# Fitting a minibinder to a mosquito odorant binding protein

The site on putative salivary odorant binding protein 1 from Culex quinquefasciatus poses a mixed chemical problem. Its largely helical surface sets leucine, isoleucine and valine side chains among positively charged arginines, so a binder has to cover oily patches while accommodating the charges beside them. All structures and binding outcomes here come from computation, not from experiment.

Target sequence: MKFLAATLLIFTVSSQIFDASGADQKPYDKQHWERTNQLCSRLLRTPQEARDLISQKKFDDDANEAMHCVIRCTGIVSGTYDGERGTVMEMMEVQAQGKTGFAEYRSAAEDCYGGFGPEDYGDDWCKKSYLYFKCDWKAWVQHVKKVE

Starting binder, 94 residues: NEEEKEKKKKRKLIELLEKMIRLAEKNKKENNDDDEEVKEAIKEAKRLVKLFKKTDDLIKMAVLLWRIIFIAEQVMAEEEFLKVYKKIFKVLDE

Predicted complex (target, then binder):
Amino acid sequence: MKFLAATLLIFTVSSQIFDASGADQKPYDKQHWERTNQLCSRLLRTPQEARDLISQKKFDDDANEAMHCVIRCTGIVSGTYDGERGTVMEMMEVQAQGKTGFAEYRSAAEDCYGGFGPEDYGDDWCKKSYLYFKCDWKAWVQHVKKVE
Amino acid sequence: NEEEKEKKKKRKLIELLEKMIRLAEKNKKENNDDDEEVKEAIKEAKRLVKLFKKTDDLIKMAVLLWRIIFIAEQVMAEEEFLKVYKKIFKVLDE
């Protein structure tokens, strides 16, 4: 009981920031991702242009602040991004369950993060999250594969 | 007046979230469900609604809405969940 109670307290405190899903032990399916995007887009009043870029997976518009802010919101809501830490690798590993290539993804993404710093985003916290996401998306598409 | 409009929207959202909790409790009672996970989930949803009432930060609101909706889907009857879910998004579009 004492060890279990102490463990629950530690996880409860730690997860209050990152446990957006309550079911973070399983990969998000398509419906869960769609719901996070809908919540974020509606709360942020995201223009249709930026919503379309996200749905078309066109993540190369470095000037589209509205798209960057939806990316930040979705990352924080899903627990895959933290404003201080950047990409939350333990949550990305959860997303990779049942797939191969997580180690290669992680290595490529971490190398990619080294290509930018505070001078690239300044006070633009949405752009900061977008720069992390660009690295993640490129590395994920290249390395993470279904097991067949 | 924009402040009053946003305040009204938040009150409508709170009413809908509280309705989700009531419908979750109704579903638990109708199924005679003593599952500890269901009890803890409803307790957590209530706590999250209290936090939602206290914040105007849009990202924090999104996190709380997502968590409450995620819990509600698992503990409400599906038809009732979908009806309230649609109303939440209608309010968000106002």
């Amino acid at each position: 009981m004492k060890f279990l109670a102490a463990t629950l307290l530690i996880f409860t405190v730690s997860s209050q920031i990152f446990d957006a899903s309550g079911a973070d032990q399983k990969p998000y399916d398509k419906q869960h991702w769609e719901r996070t995007n809908q919540l974020c887009s509606r709360l942020l009043r995201t223009p249709q242009e930026a919503r379309d870029l996200i749905s078309q997976k066109k993540f190369d518009d470095d000037a589209n602040e509205a798209m960057h802010c939806v990316i930040r919101c979705t990352g924080i809501v899903s627990g895959t991004y933290d404003g201080e830490r950047g990409t939350v690798m333990e949550m990305m590993e959860v997303q990779a369950q049942g797939k191969t290539g997580f180690a290669e993804y992680r290595s490529a993404a971490e190398d990619c993060y080294g290509g930018f710093g505070p001078e690239d985003y300044g006070d633009d916290w949405c752009k900061k999250s977008y720069l992390y996401f660009k690295c993640d998306w490129k590395a994920w598409v290249q390395h993470v594969k279904k097991v067949e | 007046n924009e402040e009053e409009k946003e305040k009204k929207k938040k009150r409508k959202l709170i009413e809908l979230l509280e309705k989700m909790i009531r419908l979750a409790e109704k579903n638990k009672k109708e199924n005679n469900d003593d599952d500890e996970e269901v009890k803890e989930a409803i307790k957590e949803a209530k706590r999250l609604v209290k936090l939602f009432k206290k914040t105007d930060d849009l990202i924090k609101m999104a996190v709380l809405l997502w968590r409450i909706i995620f819990i509600a889907e698992q503990v409400m009857a599906e038809e009732e969940f979908l009806k309230v879910y649609k109303k939440i998004f209608k309010v968000l579009d106002e």

The starting binder meets the target mainly through helices 3 and 4. Mutations always refer to the binder. Each trial is compared with the working design, the best so far, and its mutations are carried forward only where stated.

## 1. L65F and F89Y

With L65F and F89Y, predicted binding is sharply reduced. In the working design, L65 on helix 3 packs against target L39 and L43, and F89 on helix 4 against Q38, L39 and R42. The variant has no reliable pose. Extra bulk around L39 may be responsible, but the two mutations cannot be separated.

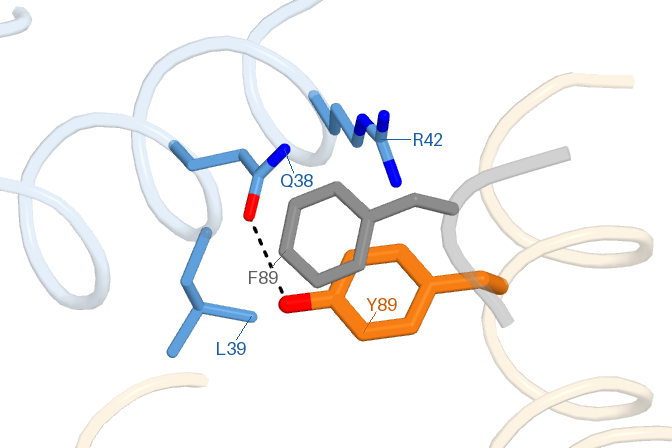
F89Y beside target Q38, L39 and R42, with the old side chain gray, the new one orange and target residues blue. Here and below, any dashes link polar atoms that lie close in one sampled model; only those that persist from model to model count as bonds in the text.

## 2. D93W

D93W is predicted to bind far worse. The aspartate on helix 4 rests against target R42 and forms a salt bridge with it. Tryptophan removes the charge and adds a large ring, and either change could explain why no dependable pose emerges.

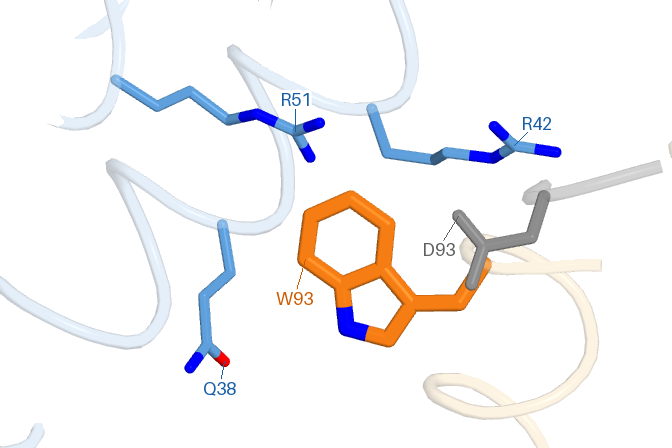
D93W with target Q38, R42 and R51.

## 3. E6K, R67A, I69F and F89W

The modelled interface deteriorates badly with E6K, R67A, I69F and F89W. Binder E6, on helix 1, had paired with target R45, and R67 had hydrogen-bonded to the backbone of target D19. These mutations remove both partners while enlarging F89 and the previously unengaged I69. The pose is too uncertain to single out a cause.

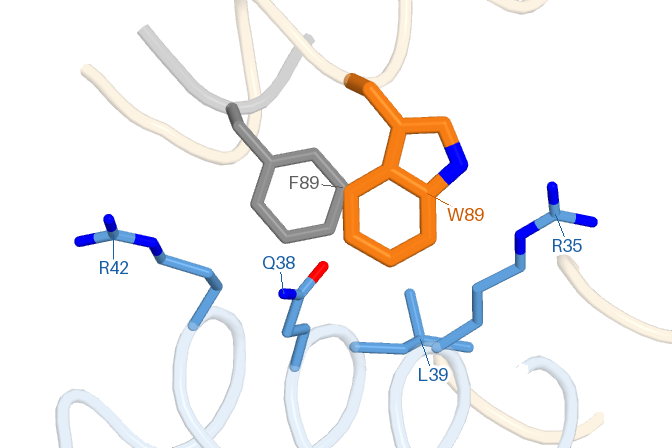
F89W among target R35, Q38, L39 and R42.

## 4. E6Y and E73K

Together, E6Y and E73K reduce predicted binding. The glutamates had formed salt bridges with target R45 and R35, respectively, and neither replacement keeps a steady contact. The binder shifts, its E2 takes over R45, and its W66 leaves target Y28 and T36. Placing lysine where an acid faced arginine is a plausible part of the cost.

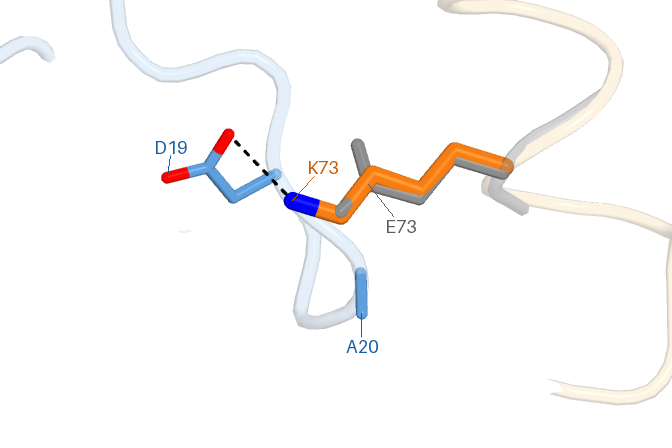
E73K with target D19 and A20, the old binder superposed on the new pose.

## 5. L92H

L92H makes predicted binding much worse. On helix 4, the leucine packs against target R42 and L43 while its backbone hydrogen-bonds to R45. The variant cannot be placed with confidence, which suggests that a polar ring substitutes poorly for this hydrophobic packing.

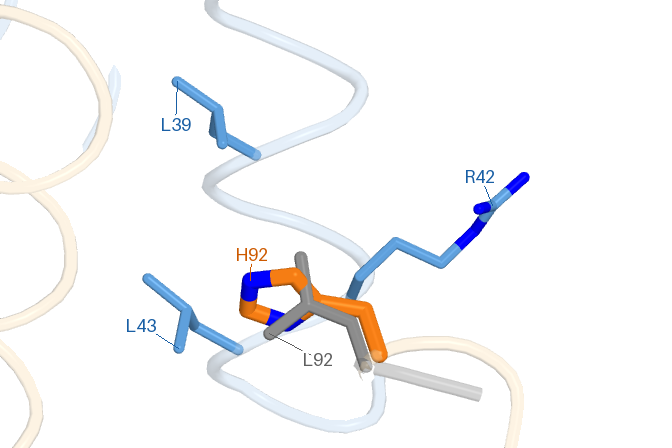
L92H near target L39, R42 and L43, the variant superposed on the earlier pose.

## 6. L58M and F89H

The variant carrying L58M and F89H is predicted to bind far worse. Binder L58, on helix 3, had packed against target L44. Methionine keeps that position hydrophobic, whereas histidine brings polarity to the contact with target L39. The latter seems the likelier problem, but there is no credible pose to confirm it.

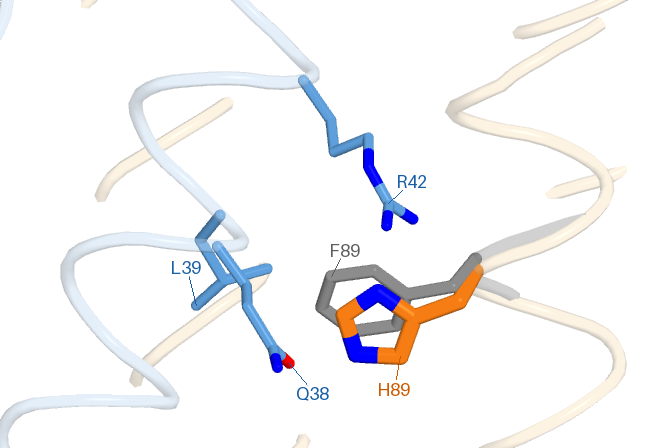
F89H near target Q38, L39 and R42, the variant overlaid on the earlier pose.

## 7. K9W and R67S

Predicted binding is reduced by K9W and R67S. Tryptophan removes a positive charge near target R45 and packs against L43, which looks favorable. Serine, however, trades the hydrogen bond to target D19 for contact with I10. In the shifted pose, binder W66 leaves target T36 and binder F70 leaves H32, losses that may outweigh the gains.

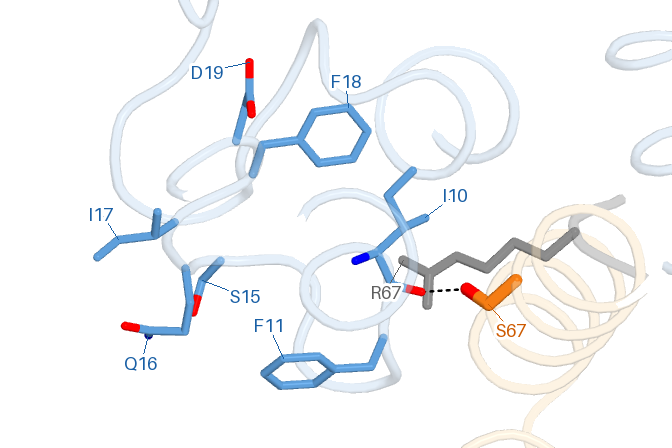
R67S with target I10, F18 and D19.

## 8. F70Y and D93E

F70Y and D93E leave predicted binding essentially unchanged. The pose shifts, but tyrosine on helix 3 packs against target H32 as phenylalanine did. The longer glutamate keeps the salt bridge to target R42 and also reaches R51. Set against D93W, this suggests that position 93 suits an acid of either length.

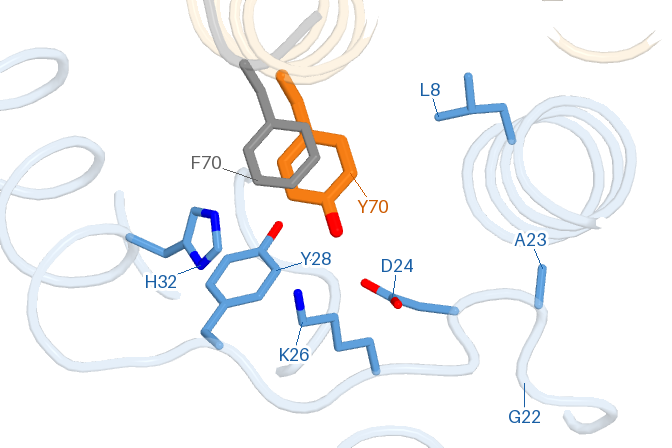
F70Y near target K26, Y28 and H32.

## 9. Y85A and F89L

With Y85A and F89L, the modelled interface deteriorates severely. Binder Y85, on helix 4, had packed against target R35 and hydrogen-bonded to Q38, which F89 also covered. Shrinking both side chains probably leaves this stretch of target helix poorly covered, although the variant gives no trustworthy pose.

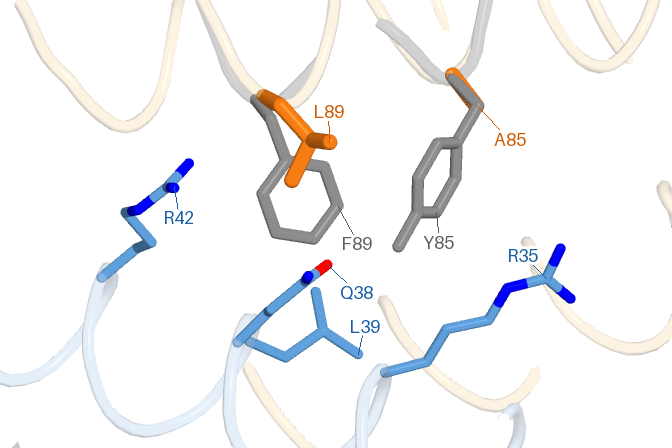
Y85A and F89L with target R35, Q38, L39 and R42, the variant overlaid on the earlier pose.

## 10. R67K and E73Q

R67K with E73Q is predicted to bind worse. Lysine gives up target D19 and only grazes F18, while neutral glutamine loses the salt bridge to R35. As the pose moves, binder W66 separates from target Y28 and binder F70 from H32. Together with trial 4, this hints that the charge at position 73 matters.

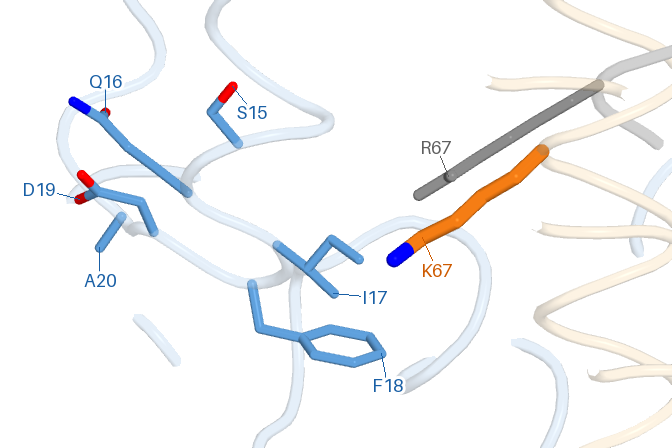
R67K beside target F18 and D19.

## 11. R67K and Y85E

R67K and Y85E greatly improve predicted binding, and both enter the working design. Lysine exchanges target D19 for packing against S15. Glutamate replaces the tyrosine's contacts with a salt bridge to target R35. In the new pose, binder W66 hydrogen-bonds to target T36, I69 reaches R35, and I59 reaches R72.

Since R67K also appears in trial 10, the contrast points toward acids around R35, though Y85E is not tested alone.

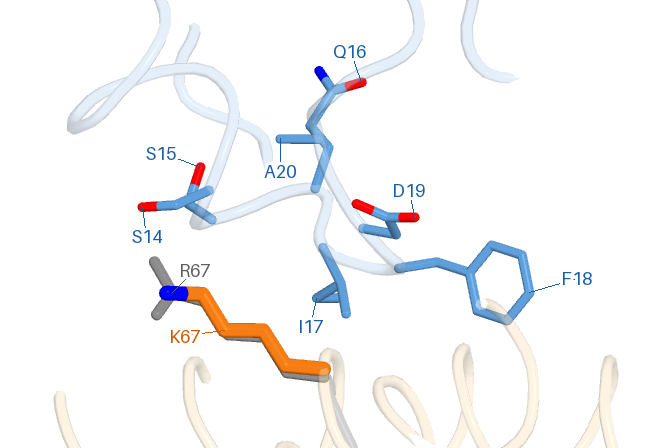
R67K with target S15, F18 and D19.

## 12. F70Y

F70Y alone is predicted to bind better and is carried forward. In the working design, the phenylalanine now packs against target F18, whereas tyrosine only brushes H32 and R35. Such light contacts do not explain the gain. Trial 8 showed none, but there the mutation had a partner and a different background.

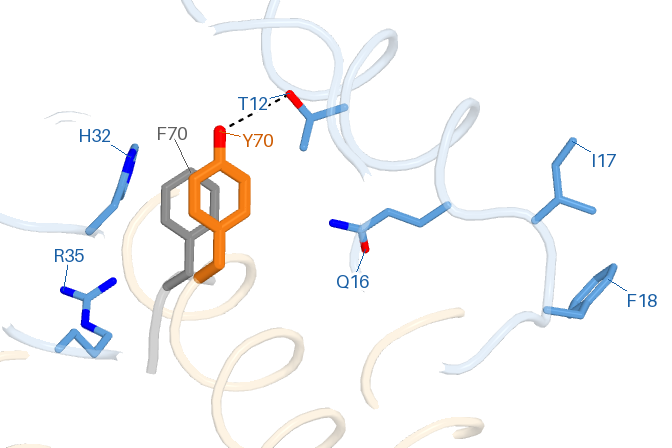
F70Y among target F18, H32 and R35.

## 13. L58P and I69L

The modelled interface improves with L58P and I69L, and both are kept. Proline retains the leucine's contact with target L44 and adds L43, so its compact ring may suit this oily patch. At position 69, packing against target R35 gives way to light contact with R35 and L39. Neither mutation can take sole credit.

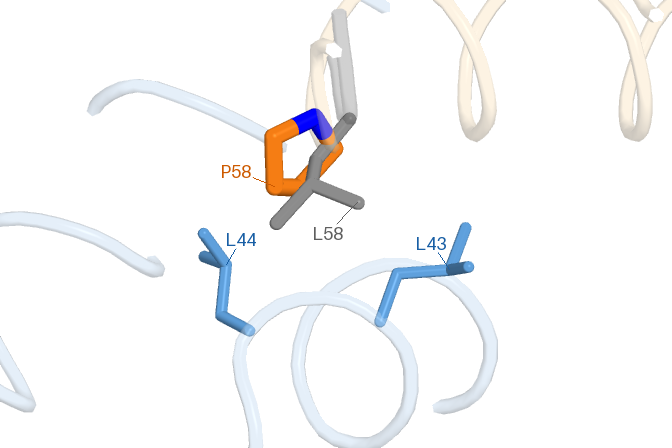
L58P against target L43 and L44.

## 14. N27F, E40A, V63Y and W66D

Predicted binding is improved by N27F, E40A, V63Y and W66D, and all four join the working design. Positions 27 and 40, on helices 1 and 2, have no steady target contact before or after. On helix 3, Y63 keeps the valine's contact with target V77 and adds I17.

W66 had spread across target Y28, H32, R35, T36, L39 and V77. The much smaller aspartate hydrogen-bonds to Y28, H32 and T36 while still touching V77. As the pose shifts, binder A62 settles against target L39 and C40, and K67 hydrogen-bonds to Y28. Satisfying these polar groups while seating the helix closer may explain the gain, but no mutation is isolated.

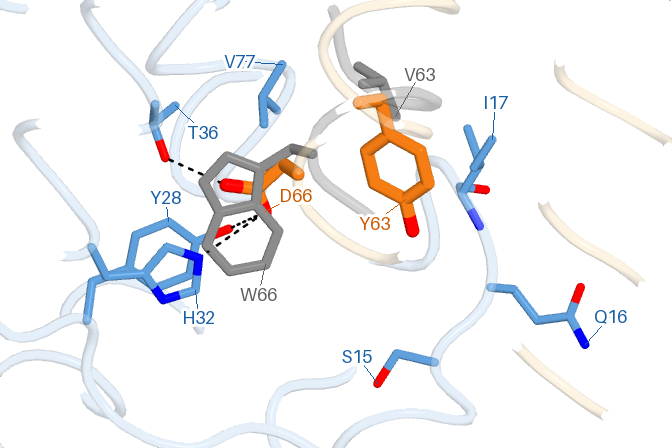
W66D and V63Y with target I17, Y28, H32, T36 and V77.

## 15. L65N, I71F, F81S and E94N

L65N, I71F, F81S and E94N are together predicted to bind far worse. Asparagine at 65 still touches target L39, setting a polar amide against a hydrocarbon. Serine at 81 loses a faint contact with R35, and positions 71 and 94 remain unengaged. Binder D66 gains a salt bridge to target R35 but loses T36, while K67 and Y70 lose Y28 and H32. The polar mismatch is one possible cause, and disturbed packing within the binder is another.

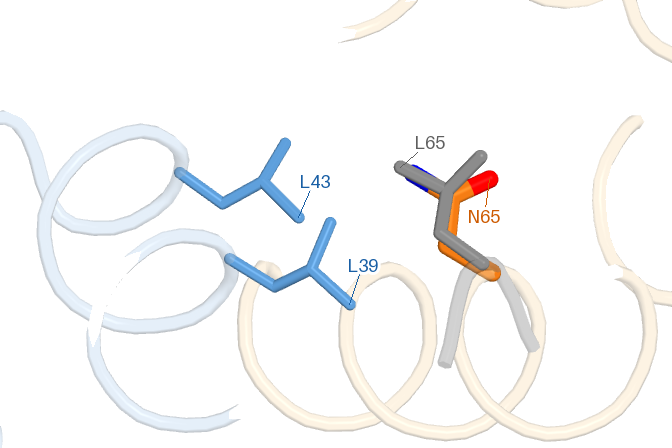
L65N beside target L39 and L43.

## 16. Y63L

With Y63L, predicted binding is about the same, and the tyrosine stays. Leucine holds target V77 but not I17. The shifted pose also separates binder A62 from target C40 and binder K67 from Y28, so these contacts appear dispensable.

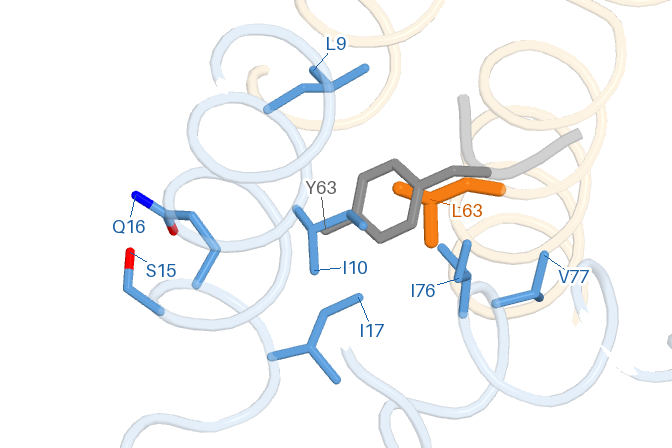
Y63L with target I17, I76 and V77.

## What this target wants from a binder

The best design is that of trial 14, which has a confidently modelled interface and is predicted to bind far better than the start.

Final sequence: NEEEKEKKKKRKLIELLEKMIRLAEKFKKENNDDDEEVKAAIKEAKRLVKLFKKTDDPIKMAYLLDKILYIAEQVMAEEEFLKVEKKIFKVLDE

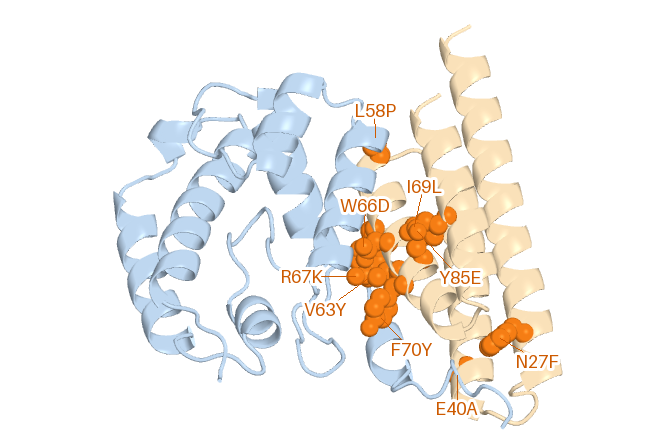
The whole final complex, with the target pale blue, the binder pale orange and side chains that differ from the start as orange spheres.

The predictions favor acids facing the target's arginines: binder E73 and E85 at R35, E6 at R45, and aspartate or glutamate at 93 for R42. Between these charges they favor hydrophobic packing, with binder P58, M61, A62, L65, L69, F89 and L92 around target L39 and L43, and I59 against C73 and I76.

At the polar cluster of target Y28, H32 and T36, the favored design places a small hydrogen-bond acceptor, D66, with K67 and Y70 nearby. Position 63 accepts tyrosine or leucine against target V77.

The changes to avoid most clearly are tryptophan at 93 and histidine at 92, each of which sharply reduces predicted binding by itself. Every variant that replaces L65, E73 or F89 is also predicted to bind worse, though always alongside other mutations, so the cautious choice is to keep all three.